Student: A tyrosine, with its broad ring and polar tip, sits on a helix at the site we are considering on a ketosteroid isomerase-related protein from Actinomycetes. The target sequence is: MSKTVDDNTPLAGANSPFFRIIKEGLDGLADGEDYYDLLAEDVVFEYLITVPGYPRRVEGRQGIIDLYSDYGDYVTLRSADNLHVHHDPRTSTVVLEYEVHGTSAVTGRPYDNRFVSVVTIKDRKVTHWRDYLDPIAVFDAQGWPQDRSS

The starting design, a 74-residue minibinder, is: MSAEERLLKALKRYLEKGNVKFINPIIIGYILINFGAERLMEEFAEKMEEYLDKDPEKLREVAKEYVKKFKEQR

Predicted complex (target, then binder):
């Protein structure tokens, strides 16, 4: 799996709501025809607030491609909105606040999450991505542990 | 060892291999745990244990099978 995804690939494709809102937020600071194409080959991802079992760190663009390759089997994203952008050119850092909206493809429950992504850009590619998500949104969509104890 | 403990152990080993290619075993594994789907937890854990070391790429397709099984039980 080298690099190119079609325009309709869930999450990363050129037509995905996620790619669109990220591209809007980065405002031409990074080059790419899809989400994975925005990433440097040696990009580092950190998942600083996330759900149990999620990797805390992923190194390399290929690792991210692999991690999300079947995303659409689990979430159908309909839209993304509520973008707020904070750009610090001195550190080449863009902080993106945004929401995503969709449905769990497994449970049928609504999925409405909110993110802060701290993105570092060098040489027109994303080199670091530090991510904060709302775990409550994931549990609401995919189930809560306490639901089984009754 | 409970089905939940067995599956959590297998998911942890999958993550610790340092080459997690596909997130879908993680996602369905936690869904099964969160809904308390004990039979499916045990079955999926057995599949994880079977393929984890020798053919972890099969876990992508196994995970898809357990998504279907979970949806059918609902």
């Amino acid at each position: 799996m080298s690099k190119t995804v079609d325009d309709n690939t869930p999450l990363a494709g050129a037509n995905s709501p996620f790619f669109r809102i990220i591209k809007e937020g980065l405002d031409g600071l990074a080059d790419g025809e899809d989400y994975y194409d925005l990433l440097a080959e040696d990009v580092v991802f950190e998942y600083l607030i996330t759900v149990p079992g999620y990797p805390r760190r992923v190194e390399g663009r290929q690792g991210i491609i692999d991690l999300y390759s079947d995303y659409g089997d689990y979430v159908t994203l309909r839209s993304a909105d509520n973008l707020h952008v904070h750009h610090d050119p001195r550190t080449s850092t863009v902080v993106l606040e945004y929401e995503v909206h969709g449905t769990s493809a497994v449970t049928g429950r609504p999925y409405d999450n909110r993110f802060v992504s701290v993105v570092t850009i060098k040489d027109r590619k994303v080199t670091h991505w530090r991510d904060y998500l709302d775990p409550i949104a994931v549990f609401d969509a995919q189930g809560w542990p306490q639901d089984r104890s009754s | 060892m409970s089905a939940e403990e067995r599956l959590l152990k297998a998911l942890k080993r999958y993550l610790e291999k340092g080459n997690v290619k596909f997130i879908n075993p993680i996602i369905i594994g936690y869904i099964l745990i969160n809904f308390g789907a004990e039979r499916l937890m045990e079955e999926f854990a057995e599949k994880m244990e079977e393929y984890l070391d020798k053919d972890p790429e099969k876990l992508r397709e196994v995970a898809k099978e357990y998504v279907k099984k979970f949806k059918e039980q609902r």

How should I read what follows?

Tutor: Every structure and binding effect here is a computed prediction, not an experimental finding. Your tyrosine is target Y74, and the starting design has no reliable placement on the target. Each variant makes one substitution in the best design so far and is compared with it.

Student: Binder L15 is in helix 1, with no dependable contacts yet. Does L15E give better affinity than the start?

Tutor: Yes, better predicted affinity, so it is kept. The binder now takes a defined position, with E15 against target G53. Glutamate may suit a partly exposed spot beside this loop better than leucine does, though that contact hardly explains the whole change.

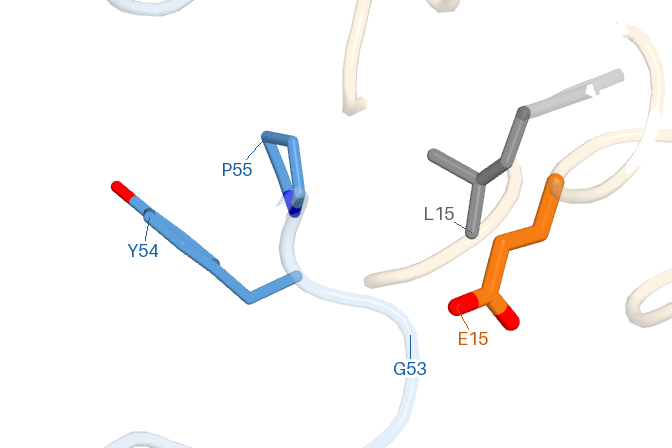
L15E is shown with the old side chain in gray, the new one in orange, and target G53, Y54 and P55 in blue. Here and below, any dashes link polar atoms that lie close in one sampled model; the description keeps to bonds found in a majority of the models.

Student: Binder K64, in helix 4, lies against target D70 and forms a salt bridge with it. What would you expect from K64R?

Tutor: Expect weaker binding, likely, so K64 stays. The variant has no convincing placement. Both residues are positive, which suggests that lysine's shape or flexibility matters as well as its charge.

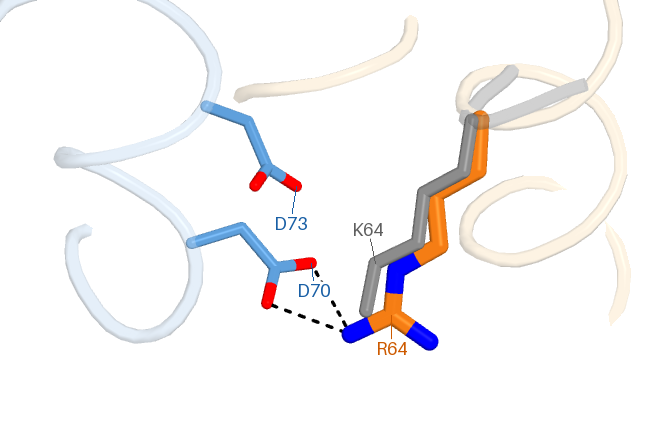
K64R is shown with target D70 and D73.

Student: Binder I31, in helix 2, rests on target V106 and Q142. Does I31P weaken the interaction?

Tutor: No, the predicted interaction is essentially unaffected, and I31 stays. The binder shifts: its P31, I26 and Y30 meet target W144, and its I23 trades target L67 for Y74. Binder Y30 leaves target P52, and binder E4 loses its salt bridge to target R148. The new packing may offset the losses.

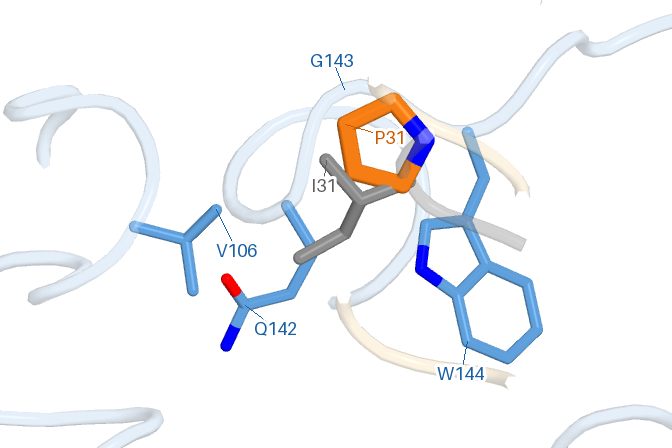
I31P is shown with target V106, Q142, G143 and W144.

Student: Binder R60, in helix 4, has a hydrogen bond to target S69 and a salt bridge to D70. Say we engineer in R60F. Gain, loss, or no real change?

Tutor: A large predicted loss, so R60 stays. No trustworthy bound arrangement remains, probably because phenylalanine offers neither the charge nor the hydrogen bond donors that suit this polar patch.

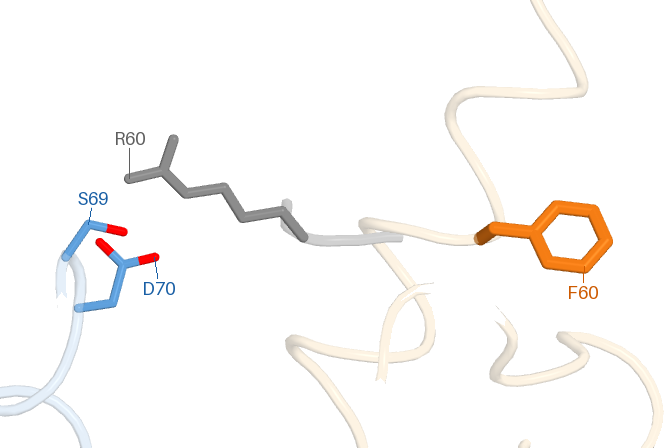
R60F, laid onto the earlier design's pose, is shown with target S69 and D70.

Student: Binder E4, in helix 1, touches target R148 and forms a salt bridge with it. Could E4Q weaken the interaction?

Tutor: Unlikely; it is predicted to strengthen it, and E4Q is carried forward. Q4 has no lasting contact with the target, so the contacts don't explain the gain. That salt bridge appears dispensable.

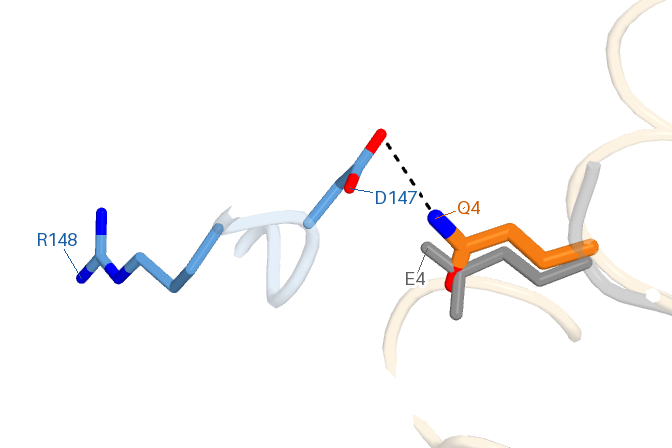
E4Q is shown with target D147 and R148.

Student: Binder F35, in helix 2, lies against target T107, R109, Q142 and G143. Does F35A give better affinity than the best design so far?

Tutor: No, far poorer predicted affinity, so F35 stays. The binder's position becomes uncertain. Alanine's methyl group probably cannot span the surface that the ring covers.

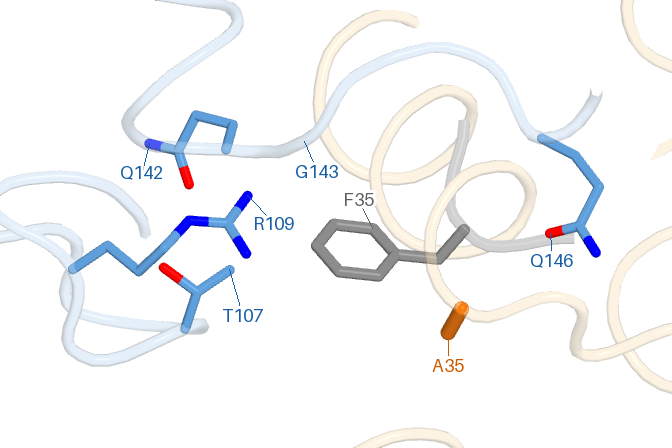
F35A is shown with target T107, R109, Q142, G143 and Q146.

Student: Binder R74, in the loop ending the chain, forms a hydrogen bond to the backbone of target T107. What would you expect from R74H?

Tutor: Expect much weaker binding, so R74 stays. H74 makes no consistent target contact. Histidine is shorter and mostly uncharged, and it may fail to reach that backbone.

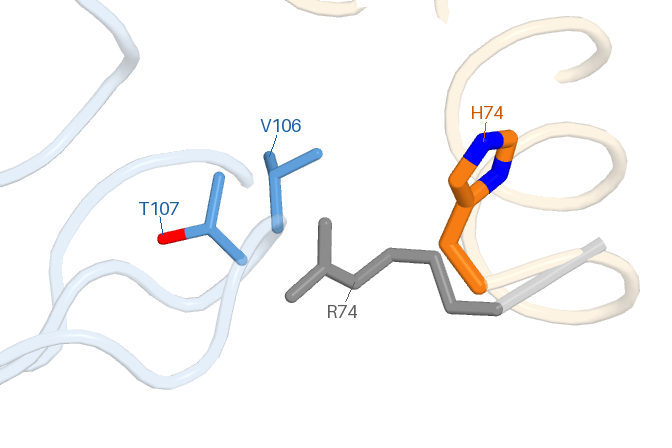
R74H is shown with target V106 and T107.

Student: Does R74Q, replacing the same arginine that bonds to target T107, weaken the interaction?

Tutor: Yes, it greatly weakens the modelled interaction and is dropped. The variant cannot be placed with confidence. Glutamine can donate hydrogen bonds too, so arginine's reach or charge may be what counts in this design.

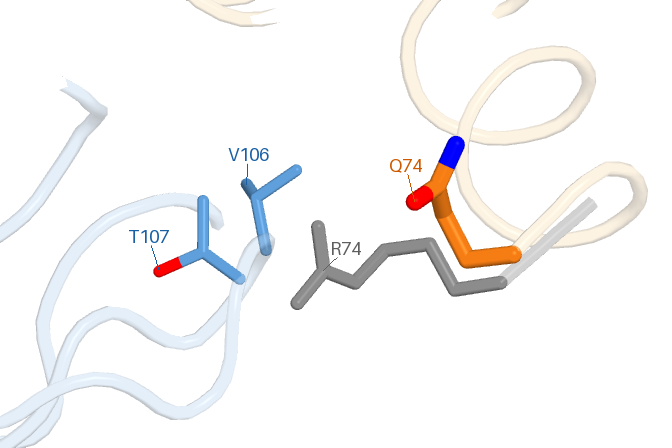
R74Q is shown with target V106 and T107.

Student: Binder V20, in helix 2, only grazes target P55. Say we introduce V20P. Gain, loss, or no real change?

Tutor: A predicted gain, and V20P is kept. P20 nestles against G63, D66 and L67 on a target helix, and binder K64 adds a salt bridge to target D73. Binder F22 leaves target D66, and binder N24 loses hydrogen bonds to target D70 and Y74. Proline often suits the start of a helix, and its rigid ring may help seat this one.

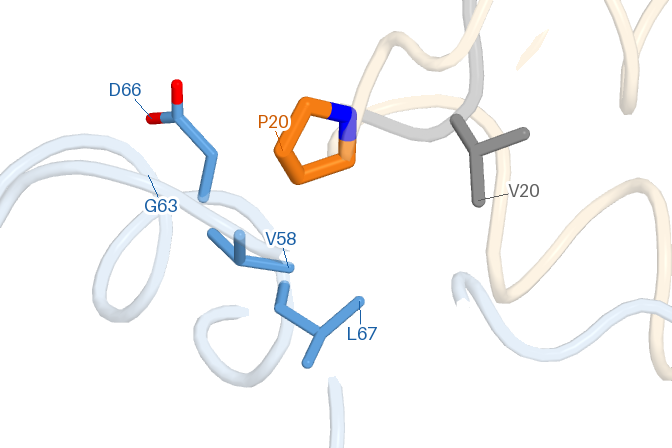
V20P is shown with target V58, G63, D66 and L67, with the old binder laid onto the new pose.

Student: Binder F35 still covers target T107, R109, Q142 and G143. Could F35Q weaken the interaction?

Tutor: Unlikely in this design; predicted binding stays similar, and F35 is retained. Q35 forms a hydrogen bond to the backbone of target Q142, while binder N34 loses its contact with target G143 and a backbone hydrogen bond to Q146. The new bond may roughly compensate.

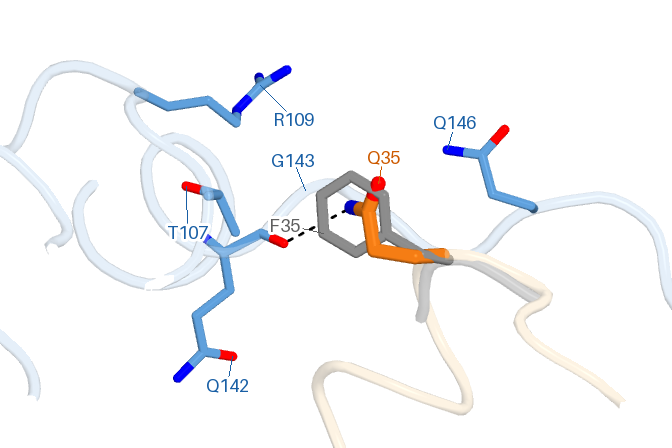
F35Q is shown with target T107, R109, Q142, G143 and Q146.

Student: Binder V67, in helix 4, sits against target Y74 and V106. Does V67A give better affinity than the best design so far?

Tutor: Yes, far better predicted affinity, and it is carried forward. A67 keeps both partners, binder I28 now meets them too, and binder R60 gains a hydrogen bond to the backbone of target D66. The smaller side chain probably lets the binder settle closer, and alanine also favors a helix more than valine does.

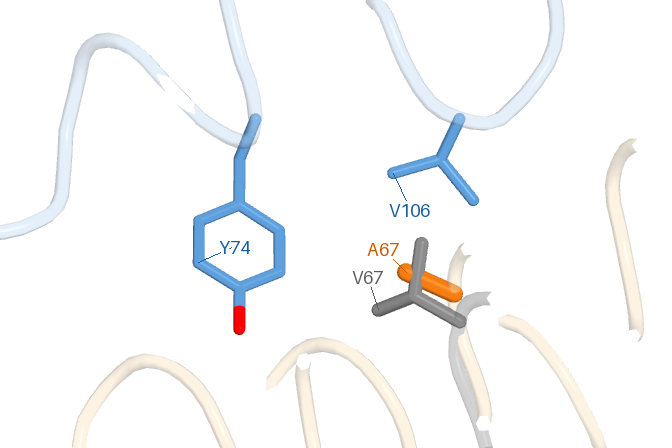
V67A is shown with target Y74 and V106.

Student: Binder K71, in helix 4, just brushes target A105 and V106. What would you expect from K71Y?

Tutor: Expect much weaker binding, so K71 stays. Y71 rests on target V106, and binder F22, N24 and I27 gain contacts with target D66, D70 and Y74, respectively. But binder E15 leaves target G53, and binder P20 leaves target D66 and L67. The bulky ring may pry the binder away from more useful contacts.

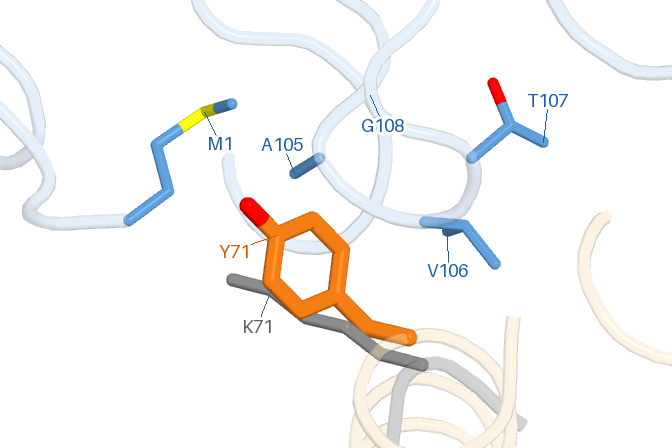
K71Y is shown with target A105, V106, T107 and G108.

Student: Binder I31 lies on target V106 and Q142. Does I31H weaken the interaction?

Tutor: Yes, it sharply weakens the predicted interaction, so I31 stays. No clear placement emerges. A polar ring probably fits poorly beside target V106, whereas the compact, nonpolar proline is accommodated through a shift in an earlier design.

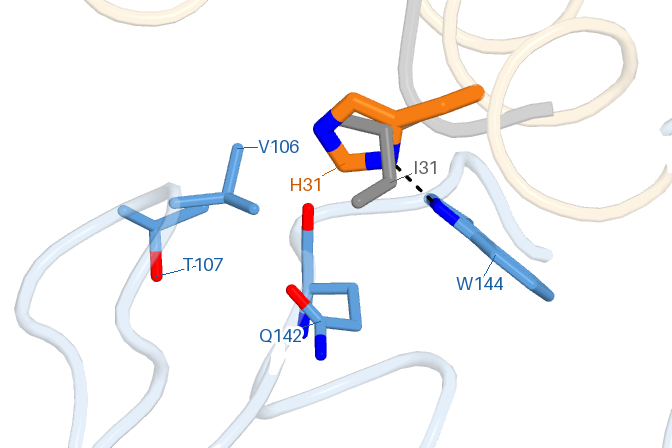
I31H is shown with target V106, T107, Q142 and W144.

Student: Say we make F35I, where the binder's ring meets target T107, R109, Q142 and G143. Gain, loss, or no real change?

Tutor: A large predicted loss, so F35 stays. The bound position becomes unreliable. Being hydrophobic seems insufficient here, as branched isoleucine may not reproduce the ring's reach and flat face.

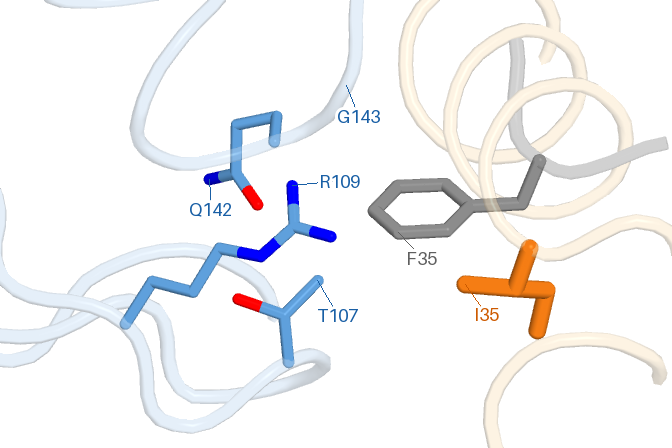
F35I is shown with target T107, R109, Q142 and G143.

Student: With A67 now in the binder and F35 touching those same target residues, could F35Q weaken the interaction?

Tutor: Yes, it is predicted to weaken it greatly, and it is dropped. Q35 again bonds to the backbone of target Q142. Binder N34 trades packing against target G143 and W144 for contact with P145 and a hydrogen bond to Q142, and binder R74 bonds to the backbone of target V106. However, binder A67 loses target V106. Only V67A separates the two F35Q variants, so glutamine may undo the fit that alanine allows.

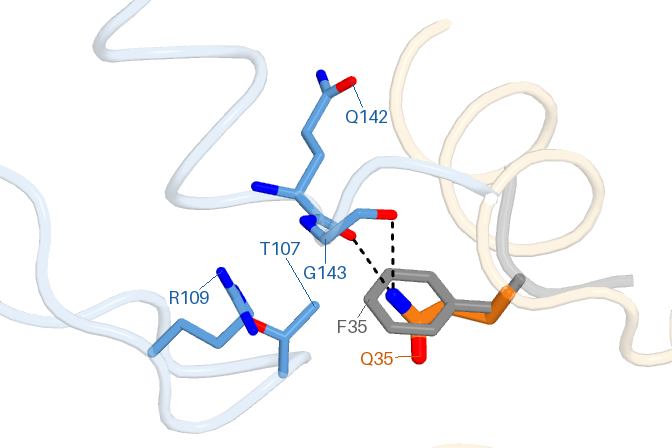
F35Q is shown with target T107, R109, Q142 and G143.

Student: Does F35S, replacing the binder's ring on that same patch, give better affinity than the best design so far?

Tutor: No, far poorer predicted affinity, so F35 stays. The variant finds no dependable position. Serine is probably too short to supply either phenylalanine's packing or glutamine's hydrogen bond.

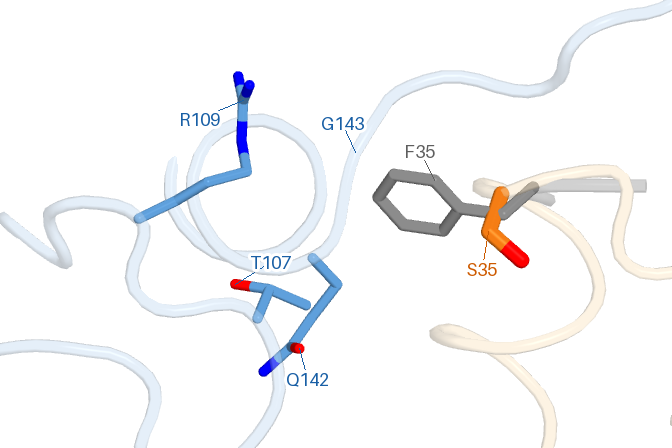
F35S is shown with target T107, R109, Q142 and G143.

Student: Binder I23, in helix 2, is tucked against target Y54 and L67. What would you expect from I23F?

Tutor: Expect much weaker binding, so I23 stays. The binder shifts, with F23 against target V51, G53 and Y54. Binder I27 reaches target Y74, and binder R74 touches target T107 and bonds to its backbone, but binder P20 loses target G63, D66 and L67. The larger ring probably pushes the start of helix 2 off its seat.

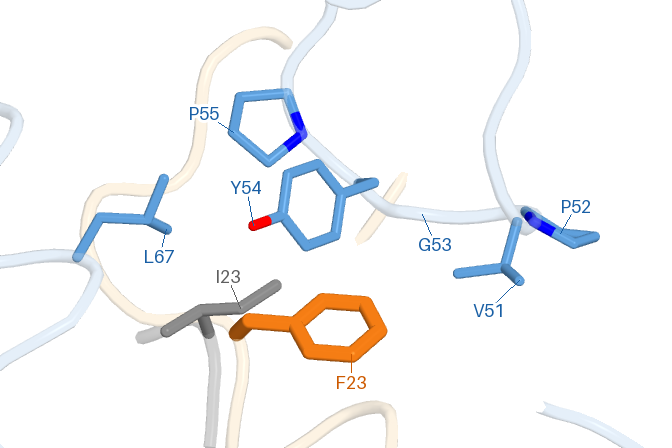
I23F is shown with target V51, P52, G53, Y54, P55 and L67.

Student: Which design is best overall?

Tutor: The one carrying E4Q, L15E, V20P and V67A. It is predicted to bind far better than the start, with a confidently modelled interface. Its sequence is: MSAQERLLKALKRYEEKGNPKFINPIIIGYILINFGAERLMEEFAEKMEEYLDKDPEKLREVAKEYAKKFKEQR

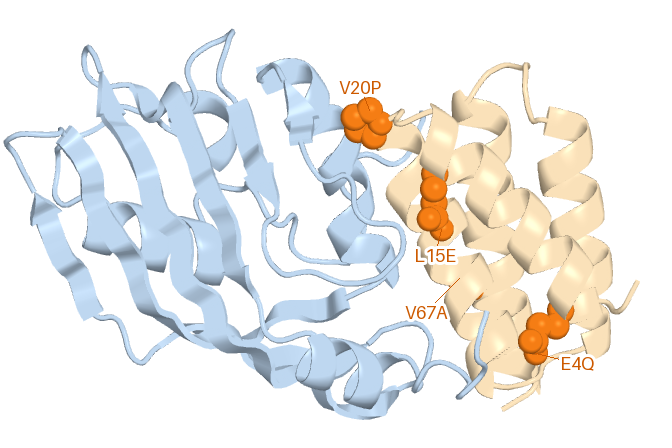
The whole final complex shows the target in pale blue and the binder in pale orange, with side chains that differ from the start as orange spheres.

Student: So what does this target want from a binder?

Tutor: The predictions favor an interface carried by binder helices 2 and 4. In helix 2, they favor proline at 20 against target G63, D66 and L67, isoleucine at 23 and 31 for nonpolar packing, and phenylalanine at 35 across target T107, R109, Q142 and G143. In helix 4, they favor positive R60 and K64 facing the target's acidic D70 and D73, and a small alanine at 67, which shares target Y74 and V106 with binder I28.

Elsewhere in the binder, they favor Q4, E15 and R74, for less clear reasons: neither Q4 nor R74 holds a steady contact in the final complex.

They argue against aromatic bulk at binder positions 23, 60 and 71, histidine at 31, arginine at 64, and small or branched replacements at 35. Glutamine at 35 is tolerated only before V67A, so avoid assuming that a neutral substitution stays neutral once the fit changes.